Redesigning a minibinder for a polar amino acid transport system substrate-binding protein

The target is a polar amino acid transport system substrate-binding protein, and the binder is an 88-residue minibinder.

Target sequence: MKSSAVFASMQRMAGLLVLLSCALVAQAQETPASPAPPAIPSTSKEIEVPTRSTVDMLAEIKKSGKLRVGISEIVPWAMHDKDGNLVGFEIDVAKKLARDMGVQVEFHPDEFRYLIPDLEANRFDIIVAGFSIEARRALVVNFSQPYNVTDVTIATSKKMGSDLKTMEAFNKKGVTIGVVEGMTSEDLAALAFPKASIQTYTEDSALFSDLVAGKLAAAVADSPRLDILAKLYPDAVTVPSVAPLGTFPAAFAMRRGDMDFVNYLNSWIAARNADQWIETRRKYWFKSTDWASSL

Starting binder: MSDFEEWYEERARKAEELARKRGIDLEDLRGYFYFALKFTPIDPEEILEAWLEAREEILSSDRPPTRFAIHEEMFRRLGLDPKEYMIQ

Backbone model:
Amino acid sequence: MKSSAVFASMQRMAGLLVLLSCALVAQAQETPASPAPPAIPSTSKEIEVPTRSTVDMLAEIKKSGKLRVGISEIVPWAMHDKDGNLVGFEIDVAKKLARDMGVQVEFHPDEFRYLIPDLEANRFDIIVAGFSIEARRALVVNFSQPYNVTDVTIATSKKMGSDLKTMEAFNKKGVTIGVVEGMTSEDLAALAFPKASIQTYTEDSALFSDLVAGKLAAAVADSPRLDILAKLYPDAVTVPSVAPLGTFPAAFAMRRGDMDFVNYLNSWIAARNADQWIETRRKYWFKSTDWASSL
Amino acid sequence: MSDFEEWYEERARKAEELARKRGIDLEDLRGYFYFALKFTPIDPEEILEAWLEAREEILSSDRPPTRFAIHEEMFRRLGLDPKEYMIQ
């Protein structure tokens, strides 16, 4: 690192900075590394971490007139009403975001466990799906600031799990606990209940059907899904009085390397928090059941 | 487009060309096949061969022949733990 004179010269826009500064630093703008040596083929079998991108997602969205949104159908984040329309908290969020950008929204549904690979394969541009911030996810995506908070909770079948009323009771051989694969609930259940039999499901409808039918002792899922299920099937499902397994922020996820897109999304969240729009939508979907009559 | 994205696009293009020559429907590769192309340095042909072998293994087994089961087996054949590498 050198070239304080070269720095001032090459940064003549930044040479205005030299006019103000005392050349405090030979922060040589060394010749930038090639903008993308691949993350280098290596004998290591570790996950490659993408380098910063020069993609301008805001410009691409504006040019195409479309915001491409990955969703997963999870009540009440995203679902179809009785008329076949997509509705839910994340549907409201994605529609509002696209409207504020002056573009159309285009929804791309898939199973939750495929949302990251679909994003990375450029099948859509943003995940809007109750997507909990996780350190391992952050290795391969960028997150916005959170706009929602999700508790991970447990409920029991009255047929099979009626005695399961404490966290310790769930962690026993022979206790069957259902989770949806790829969600934060799977990792938490495995950590909290290593002695239990964890059964994985590809979608929450199958998980909840088995819980209601008494084929599982318990299920672990994001709030409010289990509370809603217990209200709908009070003779089959109960929510024991235990603390959540965890509480996790949920955010937008996008391909790494476009910090201007991240900044736009963060600014949008700040604005929608300031005008109470997000909180109003959260109350409707997560604190009321007014929408539930069409299940 | 960044040099990393160009690197990935080149790898994906190579893998897709090889798959088409083998008569593979690219929709059957959707998901963690492309994830492996993007997030590992493994040669695209090696990834495709691992996928083909995984598909054959799953189809000849008692396991349900799901896209996910094939991708899990593909990662194992590449020497990668699916629990570590198939980030969901």

Every structure and every binding outcome described here is computed; none has been measured.

The first variant carries two substitutions, Y8L and I87V. Tyr8, on the binder's first helix, lightly touches the target's Glu120 and Ala121. Ile87, in the C-terminal loop, rests against the target's Arg136, Arg137 and Val140. With Y8L and I87V, the binder is predicted to hold the target less firmly, so the starting design remains the template. Leu8 makes no lasting contact, while Val87 loses Arg136 and picks up Ile47. The smaller valine probably fills its spot less well, though the two changes are not separated.

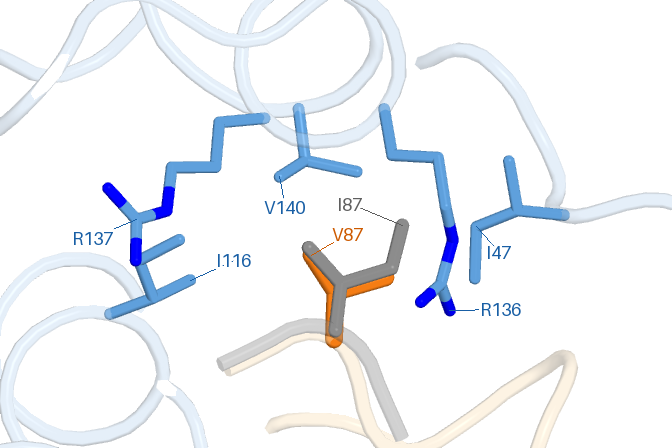
Close-up of I87V, with the old side chain in gray, the new one in orange and the target's Ile47, Ile116, Arg136, Arg137 and Val140 in blue. Only one of the repeated predictions is pictured each time, with dashes for its possible hydrogen bonds; some don't hold up in repeat predictions, and the text doesn't count them.

The next variant combines F4N, Y8F and R67I. Phe4 has no lasting contact with the target, and Tyr8 only a light one. Arg67, on helix 4, forms a salt bridge with the target's Asp110 and lies against its Tyr114. The predicted grip of this variant neither tightens nor loosens, and the template stays. Ile67 keeps only a slight touch on Tyr114, but the pose shifts and binder His71 now hydrogen-bonds to that tyrosine. New contacts of this kind may offset the lost charge pair.

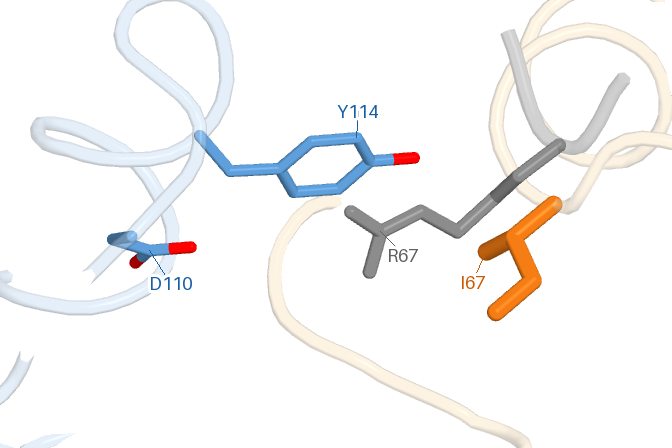
Close-up of R67I beside the target's Asp110 and Tyr114.

Y32F, F35I and R67F come together next. On helix 2, Tyr32's side chain hydrogen-bonds to the backbone of the target's Arg113 and lies against Tyr114 and Pro117, while Phe35 sits on Ile116, Pro117 and Val140. Arg67 again pairs with Asp110. In silico, the variant's affinity declines steeply relative to the template, which is kept. The model offers no trustworthy pose, so the new contacts are unknown. One plausible cost is the hydroxyl that phenylalanine lacks at position 32.

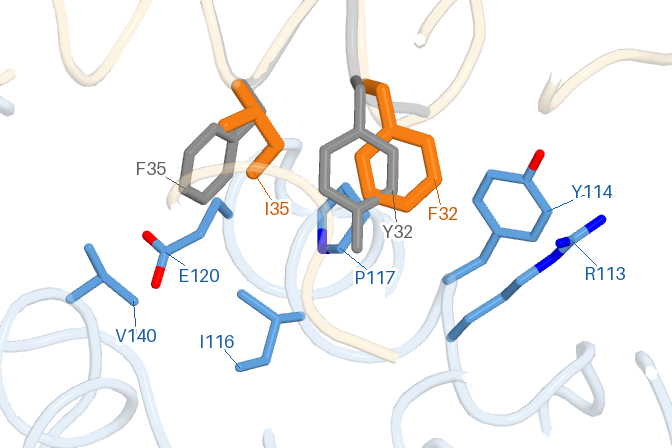
Close-up of Y32F and F35I, with the variant laid onto the earlier design's pose, near the target's Arg113, Tyr114, Ile116, Pro117, Glu120 and Val140.

Y8R and G31M follow. Tyr8 has its light contact with Glu120 and Ala121, and Gly31, in the loop before helix 2, grazes the target's Tyr114 and Pro117. With these substitutions, the binder is predicted to hold the target far less firmly, and neither is carried forward. No reliable pose emerges here either. Methionine is much bulkier than glycine, so crowding at position 31 is a possible cause, but Y8R could be equally responsible.

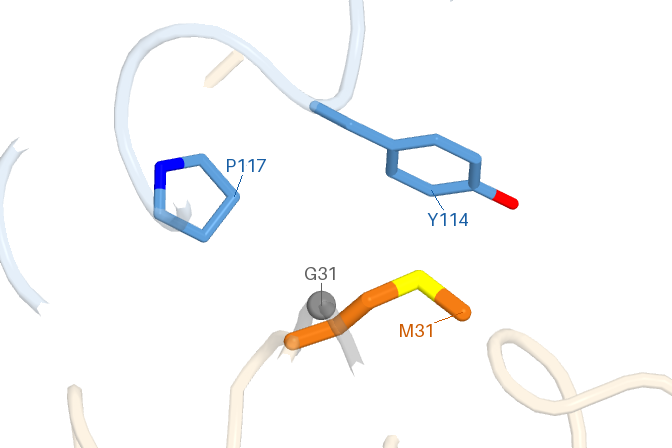
Close-up of G31M beside the target's Tyr114 and Pro117.

F4E and Y85W change two residues, one on helix 1 and one in the C-terminal loop, that have no lasting contact with the target. The predicted grip of the F4E, Y85W variant tightens, and it becomes the new template. Neither Glu4 nor Trp85 gains a lasting contact, although the pose shifts. The contacts do not explain the gain.

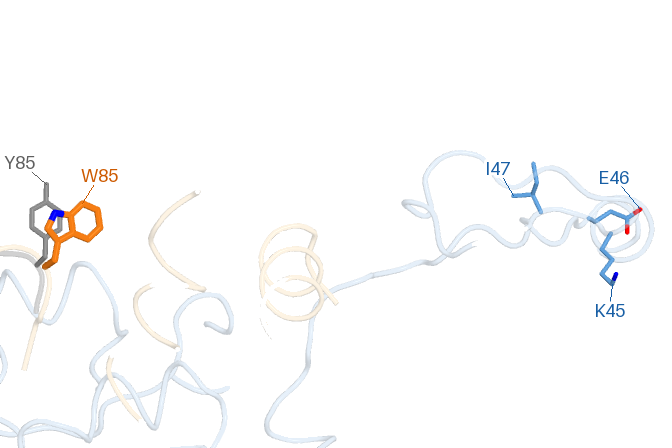
Close-up of Y85W, with the target's Lys45, Glu46 and Ile47.

From this template, E27D and I87K are tried. Glu27, in a loop, forms a salt bridge with the target's Arg123, and Ile87 lies against Arg136, Arg137 and Val140. In silico, the variant's affinity falls far below the template's, which stands. Asp27 keeps its salt bridge. Lys87 gives up all three former contacts for a salt bridge with the target's Asp187. A positive charge probably suits a spot beside two arginines poorly.

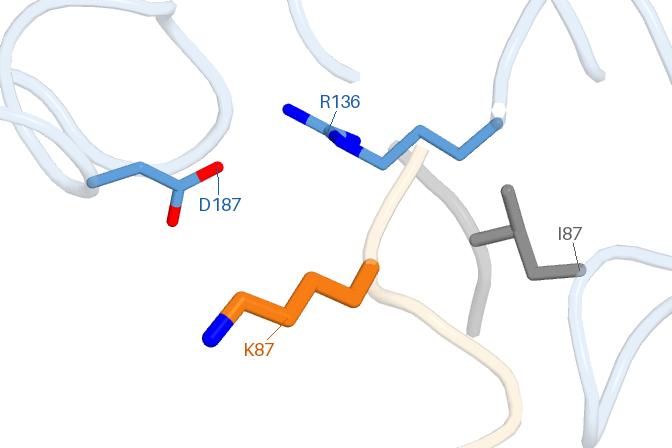
Close-up of I87K, with the old binder laid onto the new pose, near the target's Arg136 and Asp187.

Three substitutions come next: E5R, H71Q and Q88F. Glu5, on helix 1, touches the target's Val55 lightly, and His71, on helix 4, does the same with Tyr114. Gln88, at the C-terminus, lies against Arg113, and its backbone hydrogen-bonds to Arg137. With E5R, H71Q and Q88F, the binder is predicted to hold the target more firmly, and all three join the template. Arg5 now rests on Val55 and forms a salt bridge with Glu60. Phe88 covers Arg113, Glu181 and Gly182, while Gln71 changes little. Opposite charges at position 5 and a larger nonpolar surface at 88 are likely contributors, though their shares are unknown.

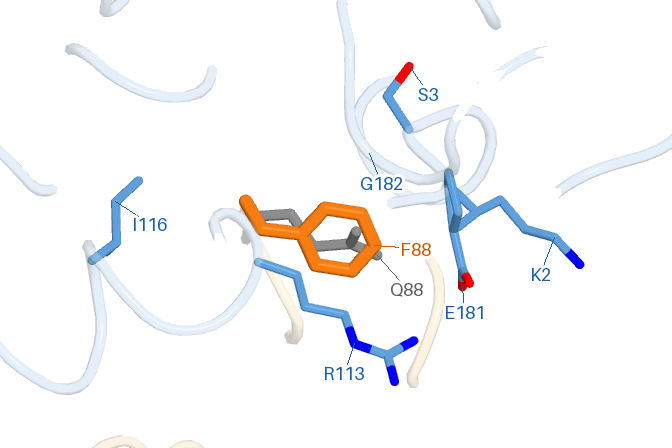
Close-up of Q88F, with the old binder laid onto the new pose, near the target's Lys2, Ser3, Arg113, Ile116, Glu181 and Gly182.

F35Y and F88A now alter two aromatic residues. Phe35 sits against the target's Pro117 and Glu120, and Phe88 against Arg113, Glu181 and Gly182. The predicted grip of this variant loosens drastically, so both phenylalanines stay. The modelled pose is too uncertain to show replacement contacts. Alanine's small side chain probably cannot cover what Phe88 covers, but F35Y may also contribute.

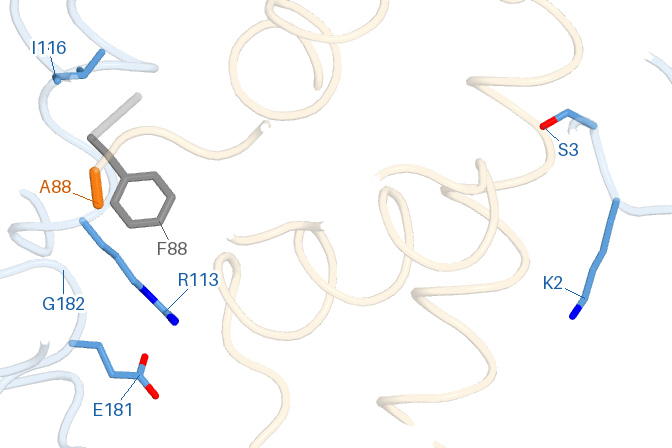
Close-up of F88A, with the target's Lys2, Ser3, Arg113, Ile116, Glu181 and Gly182.

F35G and R67Q are paired next. Phe35 has the same contacts as before, while Arg67 combines its salt bridge to Asp110 with a hydrogen bond to Tyr114. In silico, affinity again drops far below the template's, and the template is unchanged. Gly35 touches nothing lastingly, and Gln67 only grazes Tyr114. Glycine has no side chain to fill the space of a phenylalanine, which probably accounts for part of the loss.

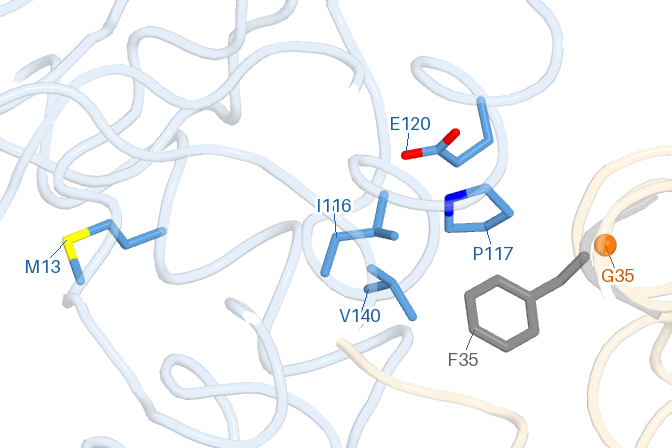
Close-up of F35G, with the target's Met13, Ile116, Pro117, Glu120 and Val140.

Q71K and E84A affect two peripheral contacts: Gln71 lightly touches the target's Tyr114, and Glu84, in the C-terminal loop, lightly touches Ala5. With this pair, the binder is predicted to hold the target far less firmly, and the template remains. There is no dependable pose, and such slight contacts do not explain so large a loss.

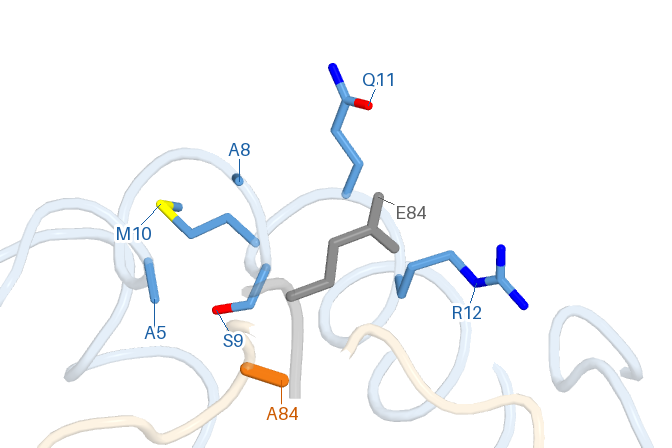
Close-up of E84A, with the variant laid onto the earlier design's pose, near the target's Ala5, Ala8, Ser9, Met10, Gln11 and Arg12.

R67Y and G79M follow. Arg67 has its salt bridge with Asp110 and its contacts with Tyr114; Gly79 is away from any lasting contact. The predicted grip loosens greatly, and neither change is kept. The pose cannot be trusted. Tyrosine cannot replace arginine's charge, yet R67I lost the same salt bridge in a variant that held level, so that loss alone is not a sufficient explanation.

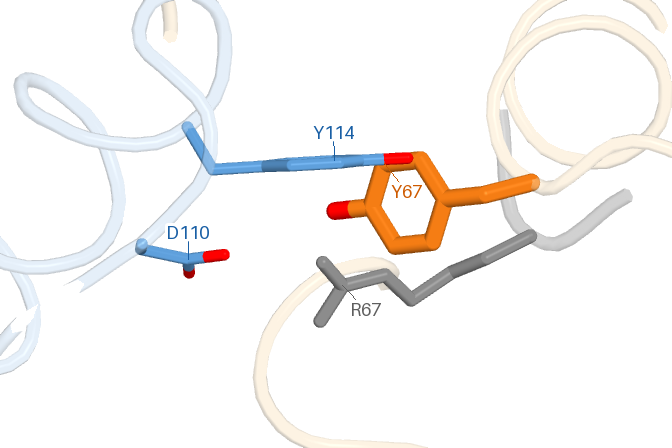
Close-up of R67Y, with the variant laid onto the earlier design's pose, near the target's Asp110 and Tyr114.

E4L and Y8F return to helix 1. Glu4 now rests against the target's Pro50 and Arg52, with a backbone hydrogen bond to Thr51, and Tyr8 lies against Ala121. In silico, the variant's affinity improves over the template's, and both substitutions are carried forward. Leu4 stays on Pro50, Phe8 stays on Ala121, and the shifted pose brings binder Trp7 and Pro41 against Val49. Two less polar side chains probably suit this largely nonpolar patch.

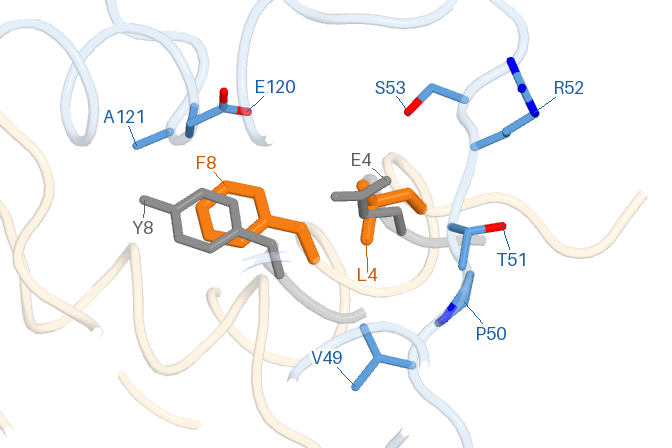
Close-up of E4L and Y8F, with the target's Val49, Pro50, Thr51, Arg52, Ser53, Glu120 and Ala121.

P41V and R77E are next. Pro41, in the loop after helix 2, sits against the target's Ile47 and Val49, while Arg77, on helix 4, has no lasting contact. With P41V and R77E, the binder is predicted to hold the target just as firmly, so the template is retained. Val41 keeps both contacts and adds Glu48. One nonpolar side chain seems able to stand in for the other here.

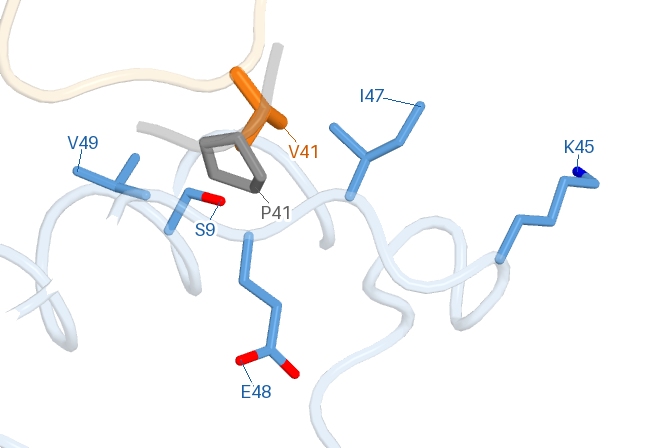
Close-up of P41V, with the target's Ser9, Lys45, Ile47, Glu48 and Val49.

F68L and R76K both fall on helix 4. Phe68 lies against the target's Arg113 and Tyr114, and its backbone hydrogen-bonds to Tyr114; Arg76 has no lasting contact. The variant's predicted grip neither tightens nor loosens, and the template stays. Leu68 loses the packing against Tyr114 but keeps Arg113 and the backbone bond. Leucine is also nonpolar, which may be enough here.

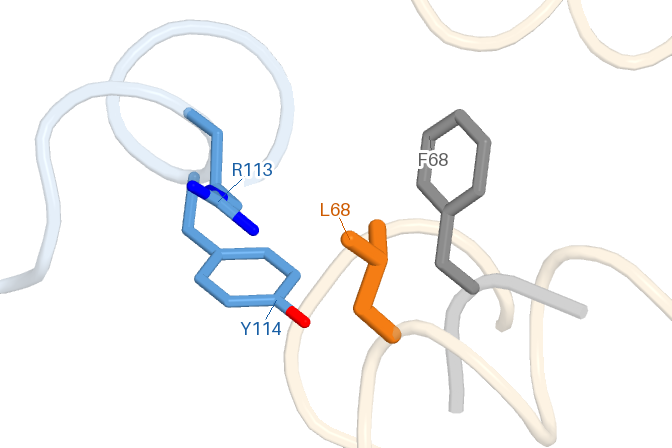
Close-up of F68L beside the target's Arg113 and Tyr114.

E46R and F88Y come next. Glu46, on helix 3, just grazes the target's Pro41. Phe88 covers Arg113 and Gly182, with a backbone hydrogen bond to Arg137. In silico, affinity is on par with the template's, which is not replaced. Tyr88 covers the same two residues, its backbone bond moving to Arg136. Both side chains are aromatic, a likely reason the swap is tolerated.

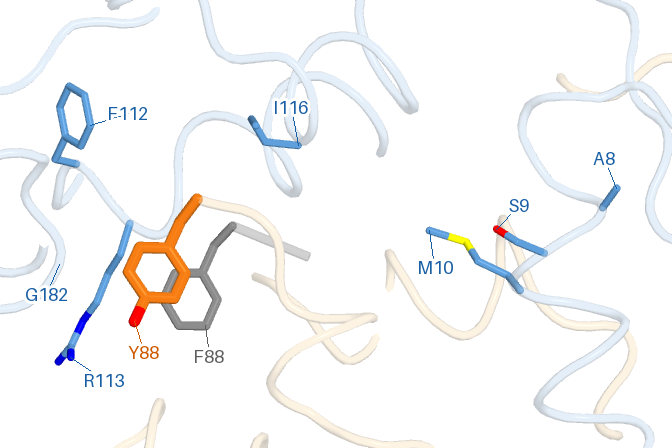
Close-up of F88Y, with the target's Ala8, Ser9, Met10, Phe112, Arg113, Ile116 and Gly182.

M86Y and F88L stay in the C-terminal loop. Met86 has no lasting contact, and Phe88 has those just described. With M86Y and F88L, the binder is predicted to hold the target less firmly, and the template is kept. Leu88 moves to Ile116 and Val140, and neighboring Ile87 loses Arg137 and Val140. Without an aromatic ring, position 88 probably no longer holds its place on Arg113.

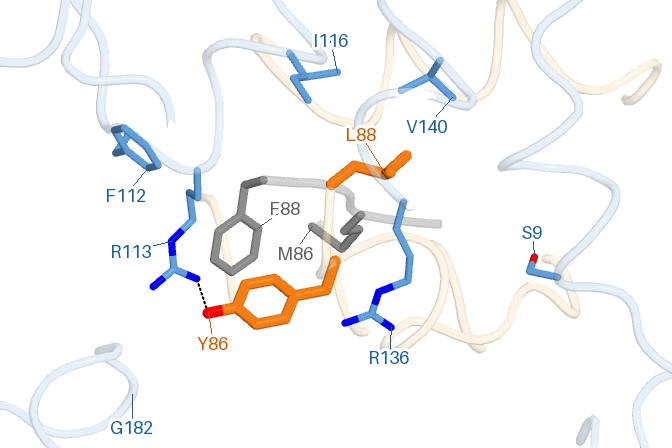
Close-up of M86Y and F88L, with the target's Ser9, Phe112, Arg113, Ile116, Arg136, Val140 and Gly182.

F39Y and M86H pair a helix 2 residue resting on the target's Glu120 with a loop residue that has no lasting contact. The predicted grip loosens severely, and the template stands. Tyr39 stays on Glu120 and even gains a hydrogen bond to it, so its own contacts do not explain the result. Elsewhere, Ile87 loses Arg136 and Val140, and Tyr32 loses its packing against Arg113.

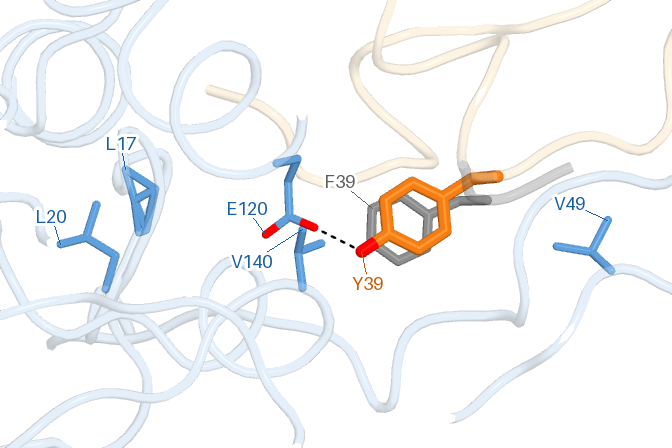
Close-up of F39Y, with the target's Leu17, Leu20, Val49, Glu120 and Val140.

The overall best is therefore the template set by E4L and Y8F. It differs from the start by F4L, E5R, Y8F, H71Q, Y85W and Q88F, and is predicted to bind far better than the starting design. Whether it binds in reality is unknown.

Final binder: MSDLREWFEERARKAEELARKRGIDLEDLRGYFYFALKFTPIDPEEILEAWLEAREEILSSDRPPTRFAIQEEMFRRLGLDPKEWMIF

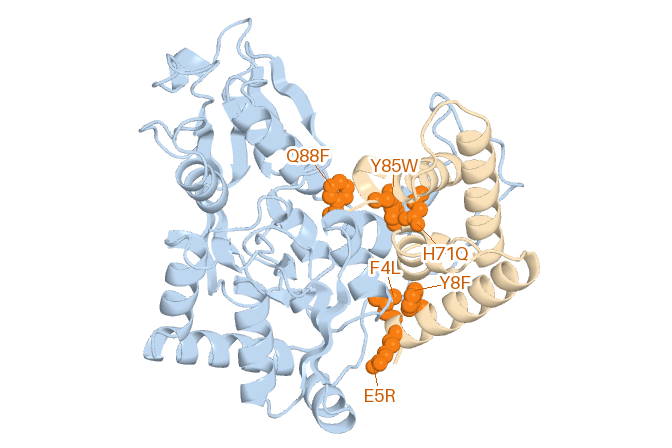
The whole final complex, with the target in pale blue, the binder in pale orange and the side chains that differ from the start as orange spheres.

What does this target want from a binder? The predictions favor a nonpolar helix 1 face, with Leu4 on Pro50, Trp7 on Ile47, Val49 and Pro50, and an aromatic residue at position 8 on Ala121. Arg5 adds a salt bridge to Glu60. On helix 2, phenylalanine at 35 looks important: variants with isoleucine, tyrosine or glycine there all fare far worse, though always alongside another change. Tyr32 and Lys38 bond to the backbone of Arg113 and Glu120, and Lys38 also pairs with Glu120's charge.

At the C-terminus, the predictions favor isoleucine at 87, since variants with valine or lysine lose ground, and an aromatic residue at 88, where tyrosine serves about as well as phenylalanine. Positions 41 and 68 appear to accept other nonpolar side chains. Arg67 pairs with Asp110, but its importance is unsettled: variants replacing it range from level to far worse. The changes best avoided are a positive charge at 87, a very small side chain at 35 or 88, and, more tentatively, arginine at 8 or bulk at 31. Because every variant combined edits, each of these lessons is a lead to test singly.